The target is A2X36_14410, a small protein of the UPF0235 family from an unclassified member of the Elusimicrobiota. The site lies mainly on its β-strands, where hydrophobic side chains sit among charged ones, and extends to a helix and nearby loops.

Target sequence: MTGVPPRIEAAVFLKLRVHPGSKKDSIAKTGPDRYEISVRAPAENGRANAACLDLLGRELGVPPRSIRLIKGGKSPSKIVEVLQR

The binder is a 122-residue nanobody, numbered sequentially rather than by an antibody scheme.

Starting sequence: QVQLQESGGGSVQPGGSLTLSCAASGYTDSIYLIGWFRQAPGKENEGVAAILTETGSATYADSVKGRFTISRDNAKDTVYLRMNSLKPEDTAIYYCASKSADDDDPNEYGYWGQGTQVTVSS

Computed backbone of the complex, before any changes:
């Protein structure tokens, strides 16, 4: 296959490393499309996932509804989709 | 560590239909997106359709909207491209490609199939 494939989706994907049950909420960019995120919320019942998306939304300046967890729902290593306007 | 194999290509007359398959093998649990691309003679690659494997959410190029449908089987190892109302302009080699959570760059397709020929002519 030659050339760079064209984009056909309206989204950007990010890789996250998430630490639930932390003492404080924090977020750090660790690479071009990578973030490490700590949240106070525990892992149970999707609470860490929801807190993670809220914190990432604030960091990126987008509403949390523009960020969708697409892989890693029960894993600290996650892929999210950031929907472009 | 992902292998993709296209099948289902062939020759049809204008207005006809074909369904392409993309079978994934290897470390398929990490795949989160599969896309179809095509390259006609003398033209650049263009994206055709893509599907998020977990949700089934699909996107399409404007040139194929309403004619092509991307889908997946229940086992999530095979993705289909149903192509209806085919036109001579759809003649191309069709490739499937995947994005995996194990790939370093989440915005690049890390694995590609070998391609399958679709020819639409009288």
């Amino acid at each position: 296959m030659t050339g760079v494939p064209p984009r056909i989706e309206a989204a950007v994907f990010l890789k996250l490393r998430v630490h639930p049950g932390s003492k404080k909420d924090s977020i750090a960019k660790t690479g071009p499309d990578r973030y490490e995120i700590s949240v106070r919320a525990p892992a149970e019942n999707g609470r860490a996932n929801a807190a993670c998306l809220d914190l990432l939304g604030r960091e990126l300046g987008v509403p949390p509804r523009s960020i969708r967890l697409i892989k890693g729902g029960k894993s600290p290593s996650k892929i999210v989709e950031v929907l472009q306007r | 560590q992902v292998q993709l194999q296209e099948s289902g290509g062939g020759s049809v007359q204008p207005g006809g239909s074909l369904t392409l398959s993309c079978a994934a093998s290897g470390y398929t649990d990490s795949i989160y997106l599969i896309g179809w691309f095509r390259q006609a003679p003398g033209k650049e690659n263009e994206g055709v359709a893509a599907i998020l494997t977990e949700t089934g959410s699909a996107t399409y190029a404007d040139s194929v909207k309403g004619r092509f449908t991307i889908s997946r089987d229940n086992a999530k190892d095979t993705v289909y491209l149903r192509m209806n109302s085919l036109k001579p302009e759809d003649t191309a080699i069709y490739y499937c490609a995947s994005k995996s959570a194990d790939d370093d760059d989440p915005n690049e397709y890390g694995y590609w199939g070998q391609g399958t020929q679709v020819t639409v002519s009288s």

All three of its binding loops, CDR1 to CDR3, meet the target around that protein's Phe13. Each step mutates the parent sequence, meaning the best design so far. The structures and binding effects are computed rather than measured, and may be mistaken.

## Step 1: Ala101Phe

The binder bearing Ala101Phe is predicted to hold the target less well than the parent sequence. Ala101, in CDR3, makes a backbone hydrogen bond to target Lys15 and rests against target Ile79. The variant cannot be placed reliably on the target, perhaps because the rigid ring is too large for this space, and alanine stays.

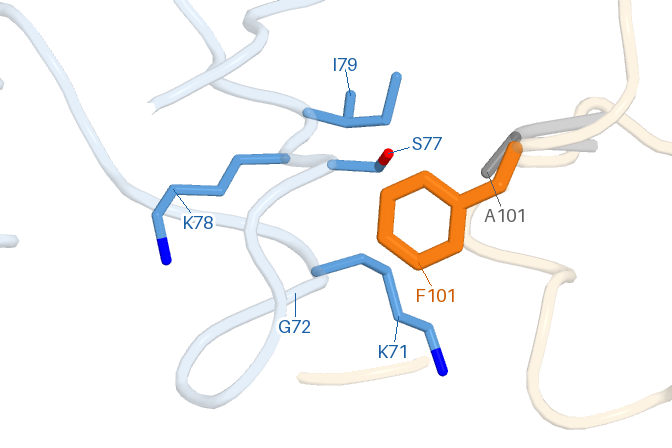
Ala101Phe near target Lys71, Lys78 and Ile79, with the old side chain in gray, the new one in orange and target residues in blue. In every panel, a dashed line is a polar contact in that particular model; some don't hold up in repeat predictions, and the text doesn't count them.

## Step 2: Ser30Gly

The Ser30Gly variant is predicted to bind far worse and is dropped. Ser30, in CDR1, only grazes target Lys71, so its contacts do not explain why the variant lacks a dependable pose. Glycine may loosen a loop in which both neighbours, Asp29 and Ile31, make backbone hydrogen bonds to that lysine.

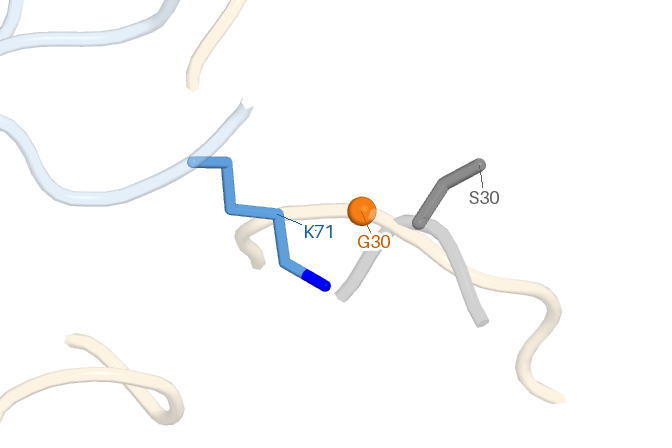
Ser30Gly beside target Lys71.

## Step 3: Tyr32Arg + Thr59Leu + Asn107Met

With Tyr32Arg + Thr59Leu + Asn107Met, the binder is expected to engage the target far less readily. In the parent sequence, Tyr32 of CDR1 covers target Phe13, Ile70, Lys71 and Ile79. Thr59 of CDR2 hydrogen-bonds to the backbone of target Ile8, and Asn107 of CDR3 to target Asp33 and the Phe13 backbone. Placing a charge on a largely hydrophobic patch or removing either polar group could explain why no clear complex emerges. None of the three is kept.

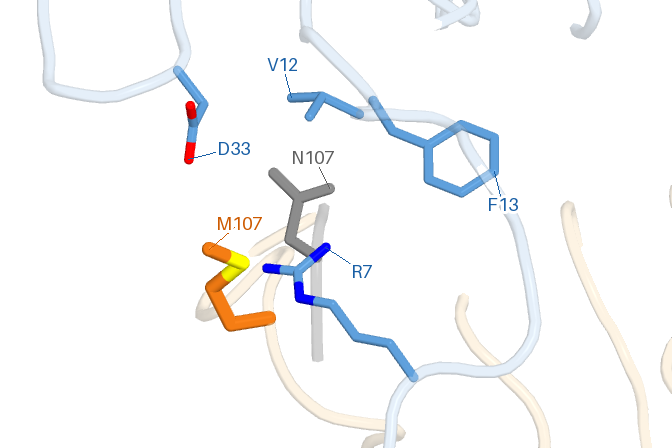
Asn107Met, laid onto the earlier design's pose, with target Arg7, Val12, Phe13 and Asp33.

## Step 4: Leu33Met + Lys99Pro + Pro106Val

The complex with the Leu33Met + Lys99Pro + Pro106Val variant is computed to be far weaker, so the parent sequence stands. Leu33 of CDR1 touches target Phe13. In CDR3, Lys99 forms a salt bridge with target Glu9, and Pro106 lies against target Phe13, Leu14, Lys15 and Asp33. The variant has no settled pose. Losing the charge may contribute, as may reshaping CDR3 by adding one proline and removing another.

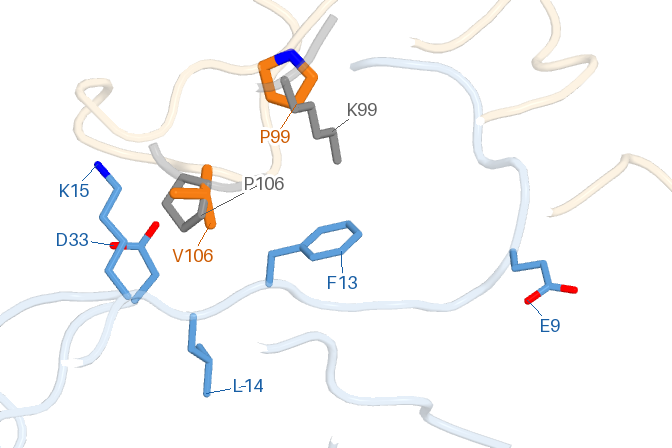
Pro106Val and Lys99Pro with target Glu9, Phe13, Leu14, Lys15 and Asp33.

## Step 5: Ala101Leu

The binder bearing Ala101Leu is predicted to hold the target better and becomes the parent sequence. Leucine keeps the backbone bond to target Lys15 and the contact with Ile79, and also reaches target Lys71 and Lys78. Lysines offer long hydrocarbon stems for such packing. Leucine probably fills space that alanine leaves empty, while fitting more easily than the phenylalanine of step 1.

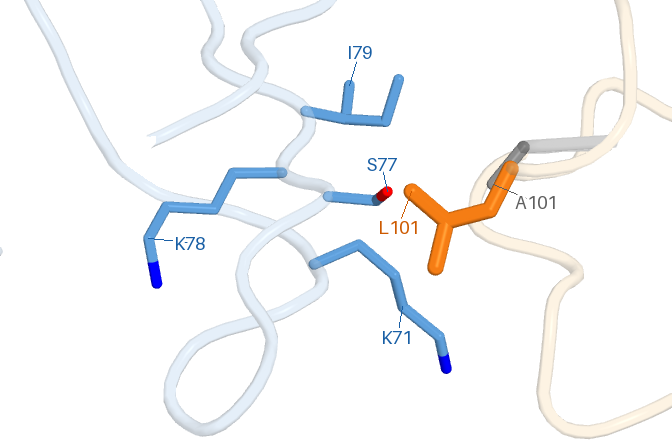
Ala101Leu with target Lys71, Ser77, Lys78 and Ile79.

## Step 6: Asn107Leu

The Asn107Leu variant binds far worse in the prediction and is discarded. Leucine is close to asparagine in size but cannot make its side-chain hydrogen bonds to target Asp33 and the Phe13 backbone. No reliable pose is found, as with the methionine-containing variant of step 3, which suggests that the amide matters here.

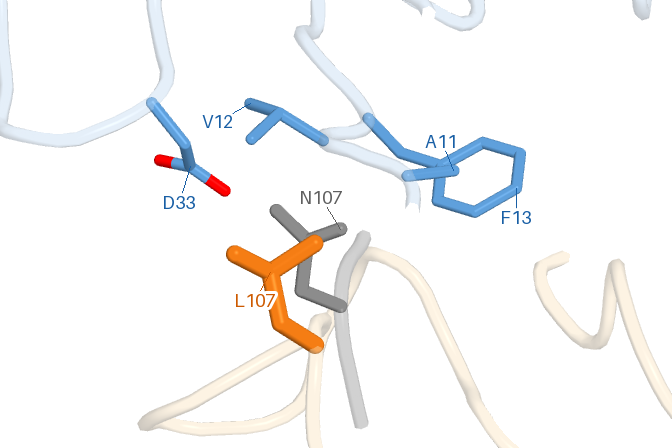
Asn107Leu with target Ala11, Val12, Phe13 and Asp33.

## Step 7: Leu101Glu + Asp103Tyr + Asp104Gln

With Leu101Glu + Asp103Tyr + Asp104Gln in CDR3, the binder is expected to engage the target about as before, and the parent sequence is retained. Glu101 still touches target Lys71 but gives up Lys78 and Ile79, while Gln104 loses the backbone bond to target Arg34. Binder positions 101 and 103 both keep their backbone bonds to target Lys15. That may explain the tolerance, although gains and losses could also cancel.

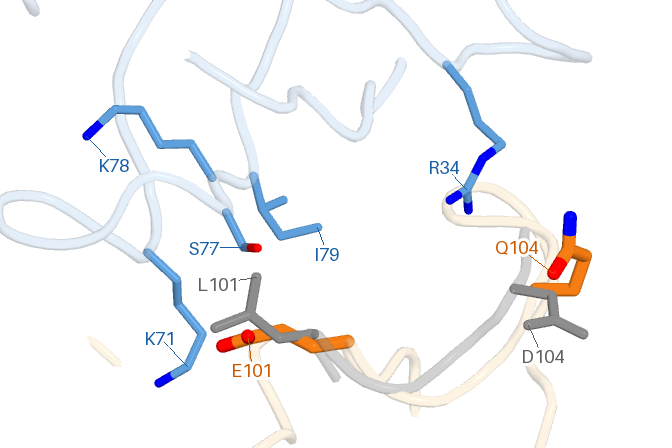
Leu101Glu and Asp104Gln with target Arg34, Lys71, Lys78 and Ile79.

## Step 8: Leu101Phe + Pro106Glu + Tyr109Phe

The complex with the Leu101Phe + Pro106Glu + Tyr109Phe variant is modelled as far weaker, and these CDR3 mutations are set aside. Its geometry is uncertain, but each change has a plausible cost. Phe101 was already unfavorable alone, Glu106 puts a negative charge where proline met target Asp33, and Phe109 lacks the hydroxyl with which tyrosine can bond to target Glu9.

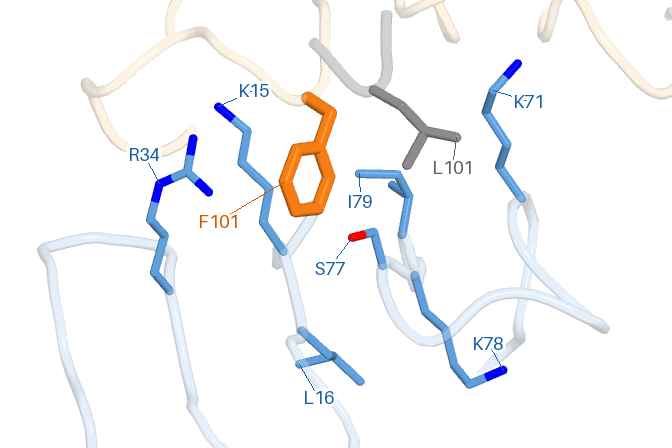
Leu101Phe with target Lys15, Arg34, Lys71, Lys78 and Ile79.

## Step 9: Ile31Pro

The binder bearing Ile31Pro is predicted to hold the target far less well and is not pursued. Ile31, in CDR1, bonds to target Lys71 through the backbone. Proline has no amide hydrogen and restricts the chain's shape, and either property could disrupt that bond and account for the absence of a credible pose.

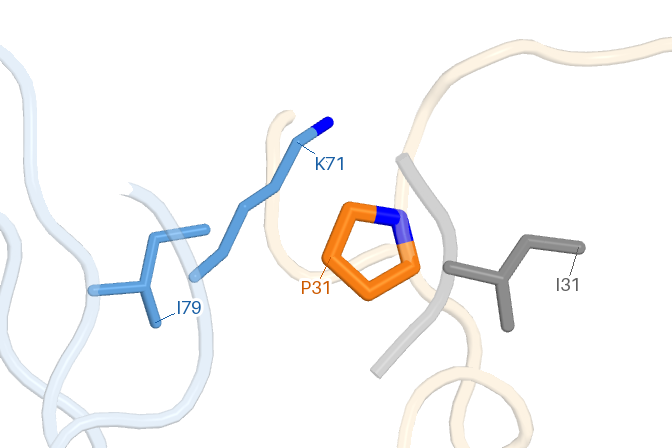
Ile31Pro beside target Lys71 and Ile79.

## Step 10: Lys99Glu

The Lys99Glu variant is computed to bind far worse, so lysine stays. The mutation replaces the salt-bridge partner of target Glu9 with a like charge, and no trustworthy complex results. Together with step 4, this suggests that a positive charge is needed at the base of CDR3.

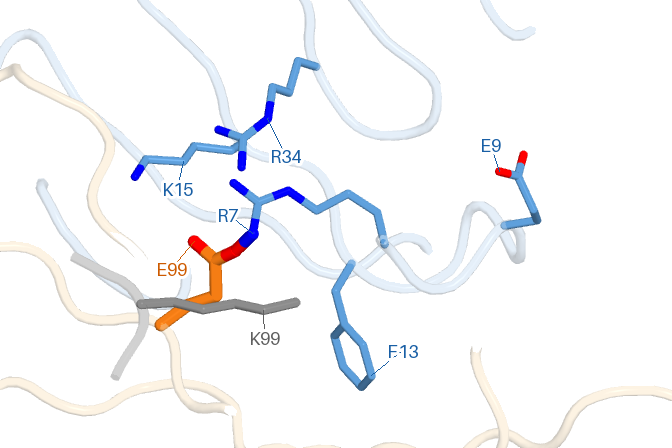
Lys99Glu with target Arg7, Glu9, Phe13, Lys15 and Arg34.

## Step 11: Leu52Ile

With Leu52Ile, the binder is expected to engage the target much as before. This CDR2 residue trades a contact with target Phe13 for one with target Ile70. One hydrophobic contact appears to be worth about as much as the other, and the parent sequence keeps leucine.

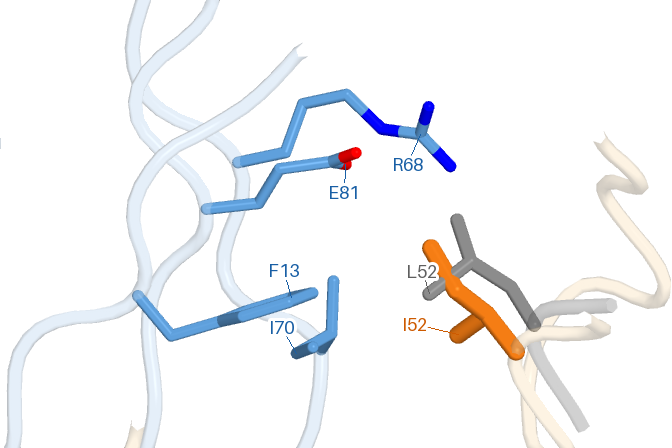
Leu52Ile with target Phe13, Arg68, Ile70 and Glu81.

## Step 12: Pro106Asp

The complex with the Pro106Asp variant is predicted to be far weaker, and proline is retained. Its ring fits against target Phe13, Leu14, Lys15 and Asp33, whereas the variant has no well-defined placement. Aspartate probably sacrifices packing and loop rigidity, and may repel target Asp33. The valine and glutamate variants also fared poorly, but this step isolates the position.

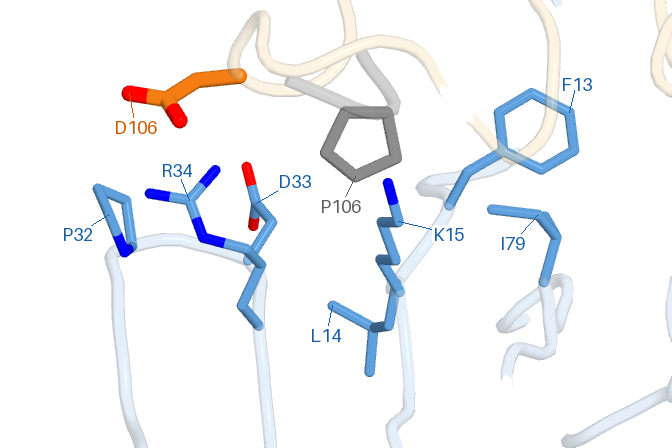
Pro106Asp, laid onto the earlier design's pose, with target Phe13, Leu14, Lys15 and Asp33.

## Step 13: Leu33Met + Leu52Ile + Glu54Phe

The binder bearing Leu33Met + Leu52Ile + Glu54Phe is modelled as holding the target far less well and is rejected. In the parent sequence, Leu33 touches target Glu9 and Phe13, and Glu54 of CDR2 forms a salt bridge with target Lys71. Because Leu52Ile alone was about neutral, the lost bridge or the methionine is the likelier cause. The variant offers no reliable structure to distinguish them.

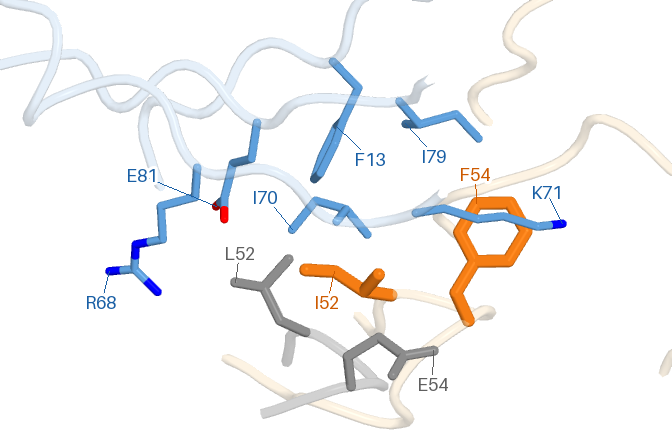
Leu52Ile and Glu54Phe with target Phe13, Ile70, Lys71 and Ile79.

## Step 14: Tyr32Phe + Leu52Arg + Ser57Trp

The Tyr32Phe + Leu52Arg + Ser57Trp variant is predicted to bind better, and all three mutations are carried forward. Phe32 preserves the ring's contacts with target Phe13, Ile70, Lys71 and Ile79. Arg52 leaves target Phe13 to lie along Ile70 and form a salt bridge with target Glu81. Also in CDR2, Trp57 meets target Arg68 and Glu81, where serine had no lasting contact.

Elsewhere, binder Thr59 regains the bond to the target Ile8 backbone seen in the starting design, and binder Pro106 loses touch with target Leu14. The broader CDR2 footprint is a plausible source of the gain, but no single mutation can be credited.

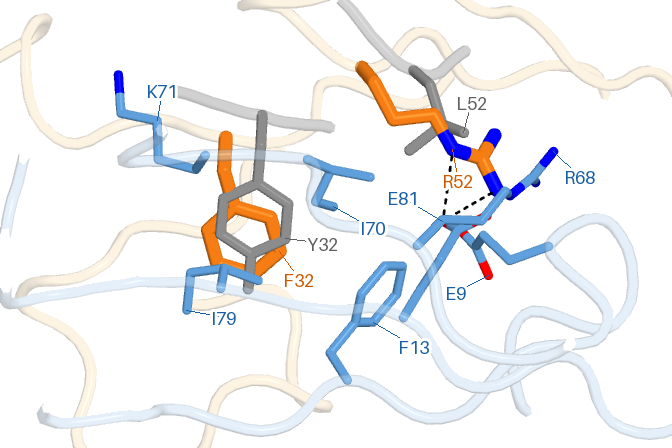
Tyr32Phe and Leu52Arg with target Phe13, Ile70, Lys71, Ile79 and Glu81.

## Step 15: Asp103Tyr

With Asp103Tyr, the binder is expected to engage the target more readily, and the mutation joins the parent sequence. The backbone bond to target Lys15 persists, and the only added contact is elsewhere, between binder Trp57 and target Ile70. The local contacts therefore do not explain the gain. In step 7, the accompanying mutations may have masked a similar benefit.

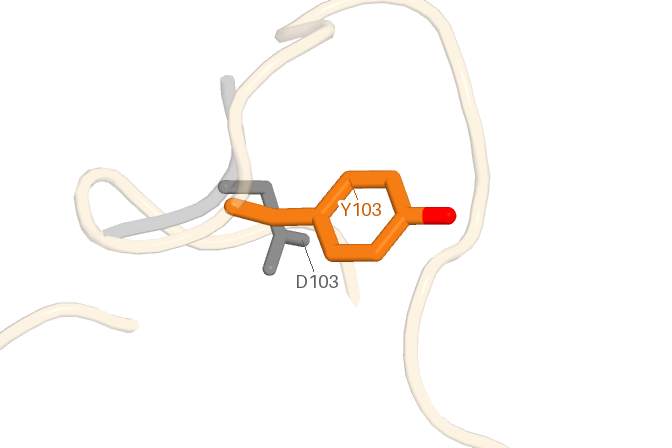
Asp103Tyr, with no target residue close enough to be drawn.

## Step 16: Thr55Val

The complex with the Thr55Val variant is computed to be tighter than that of the parent sequence, and valine is kept. Both versions of this CDR2 residue rest on target Ile70. Valine has nearly the same shape as threonine, with a methyl in place of the hydroxyl, which probably suits that hydrophobic neighbour better. A contact between framework Phe37 of the binder and target Pro6 is lost.

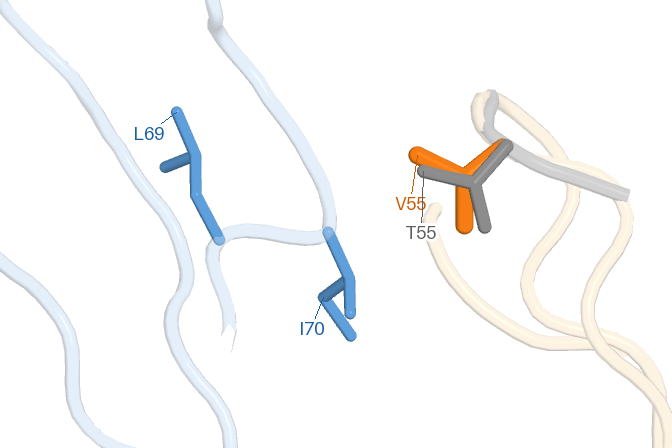
Thr55Val beside target Leu69 and Ile70.

## What the predictions favor

The best design carries Tyr32Phe + Leu52Arg + Thr55Val + Ser57Trp + Ala101Leu + Asp103Tyr. It is predicted to bind far better than the starting design, and its interface is modelled with confidence.

Final sequence: QVQLQESGGGSVQPGGSLTLSCAASGYTDSIFLIGWFRQAPGKENEGVAAIRTEVGWATYADSVKGRFTISRDNAKDTVYLRMNSLKPEDTAIYYCASKSLDYDDPNEYGYWGQGTQVTVSS

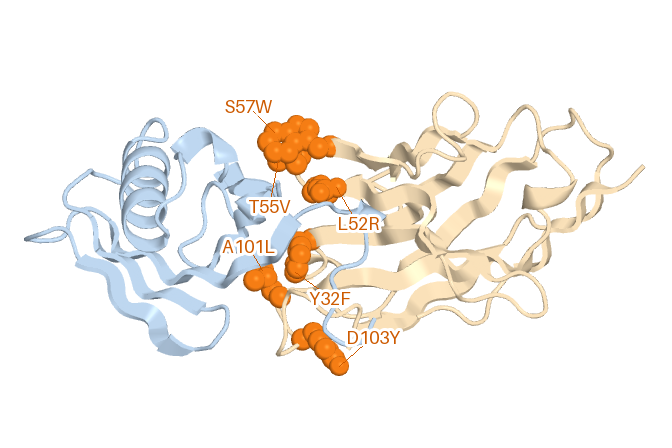
The final complex, with the target in pale blue, the binder in pale orange and the side chains that differ from the start as orange spheres.

The predictions favor a binder that covers the target's hydrophobic patch of Phe13, Ile70 and Ile79. On the binder, this means an aromatic ring at 32, a small nonpolar residue at 55, and leucine rather than alanine or phenylalanine at 101. Arg52 and Trp57, favored as part of a combination, extend the interface toward target Glu81 and Arg68. Tyrosine is preferred to aspartate at binder position 103, for reasons that remain unclear.

Around this patch, the predictions favor matched polar partners: binder Lys99 for target Glu9, binder Asn107 for the backbone of target Phe13 and, less certainly, binder Glu54 for target Lys71. Loop shape appears to matter too, so Pro106 is best retained, and glycine at 30 and proline at 31 are best avoided. The other changes to avoid in the binder are an acidic residue at 99 or 106 and a hydrophobic replacement for the amide at 107.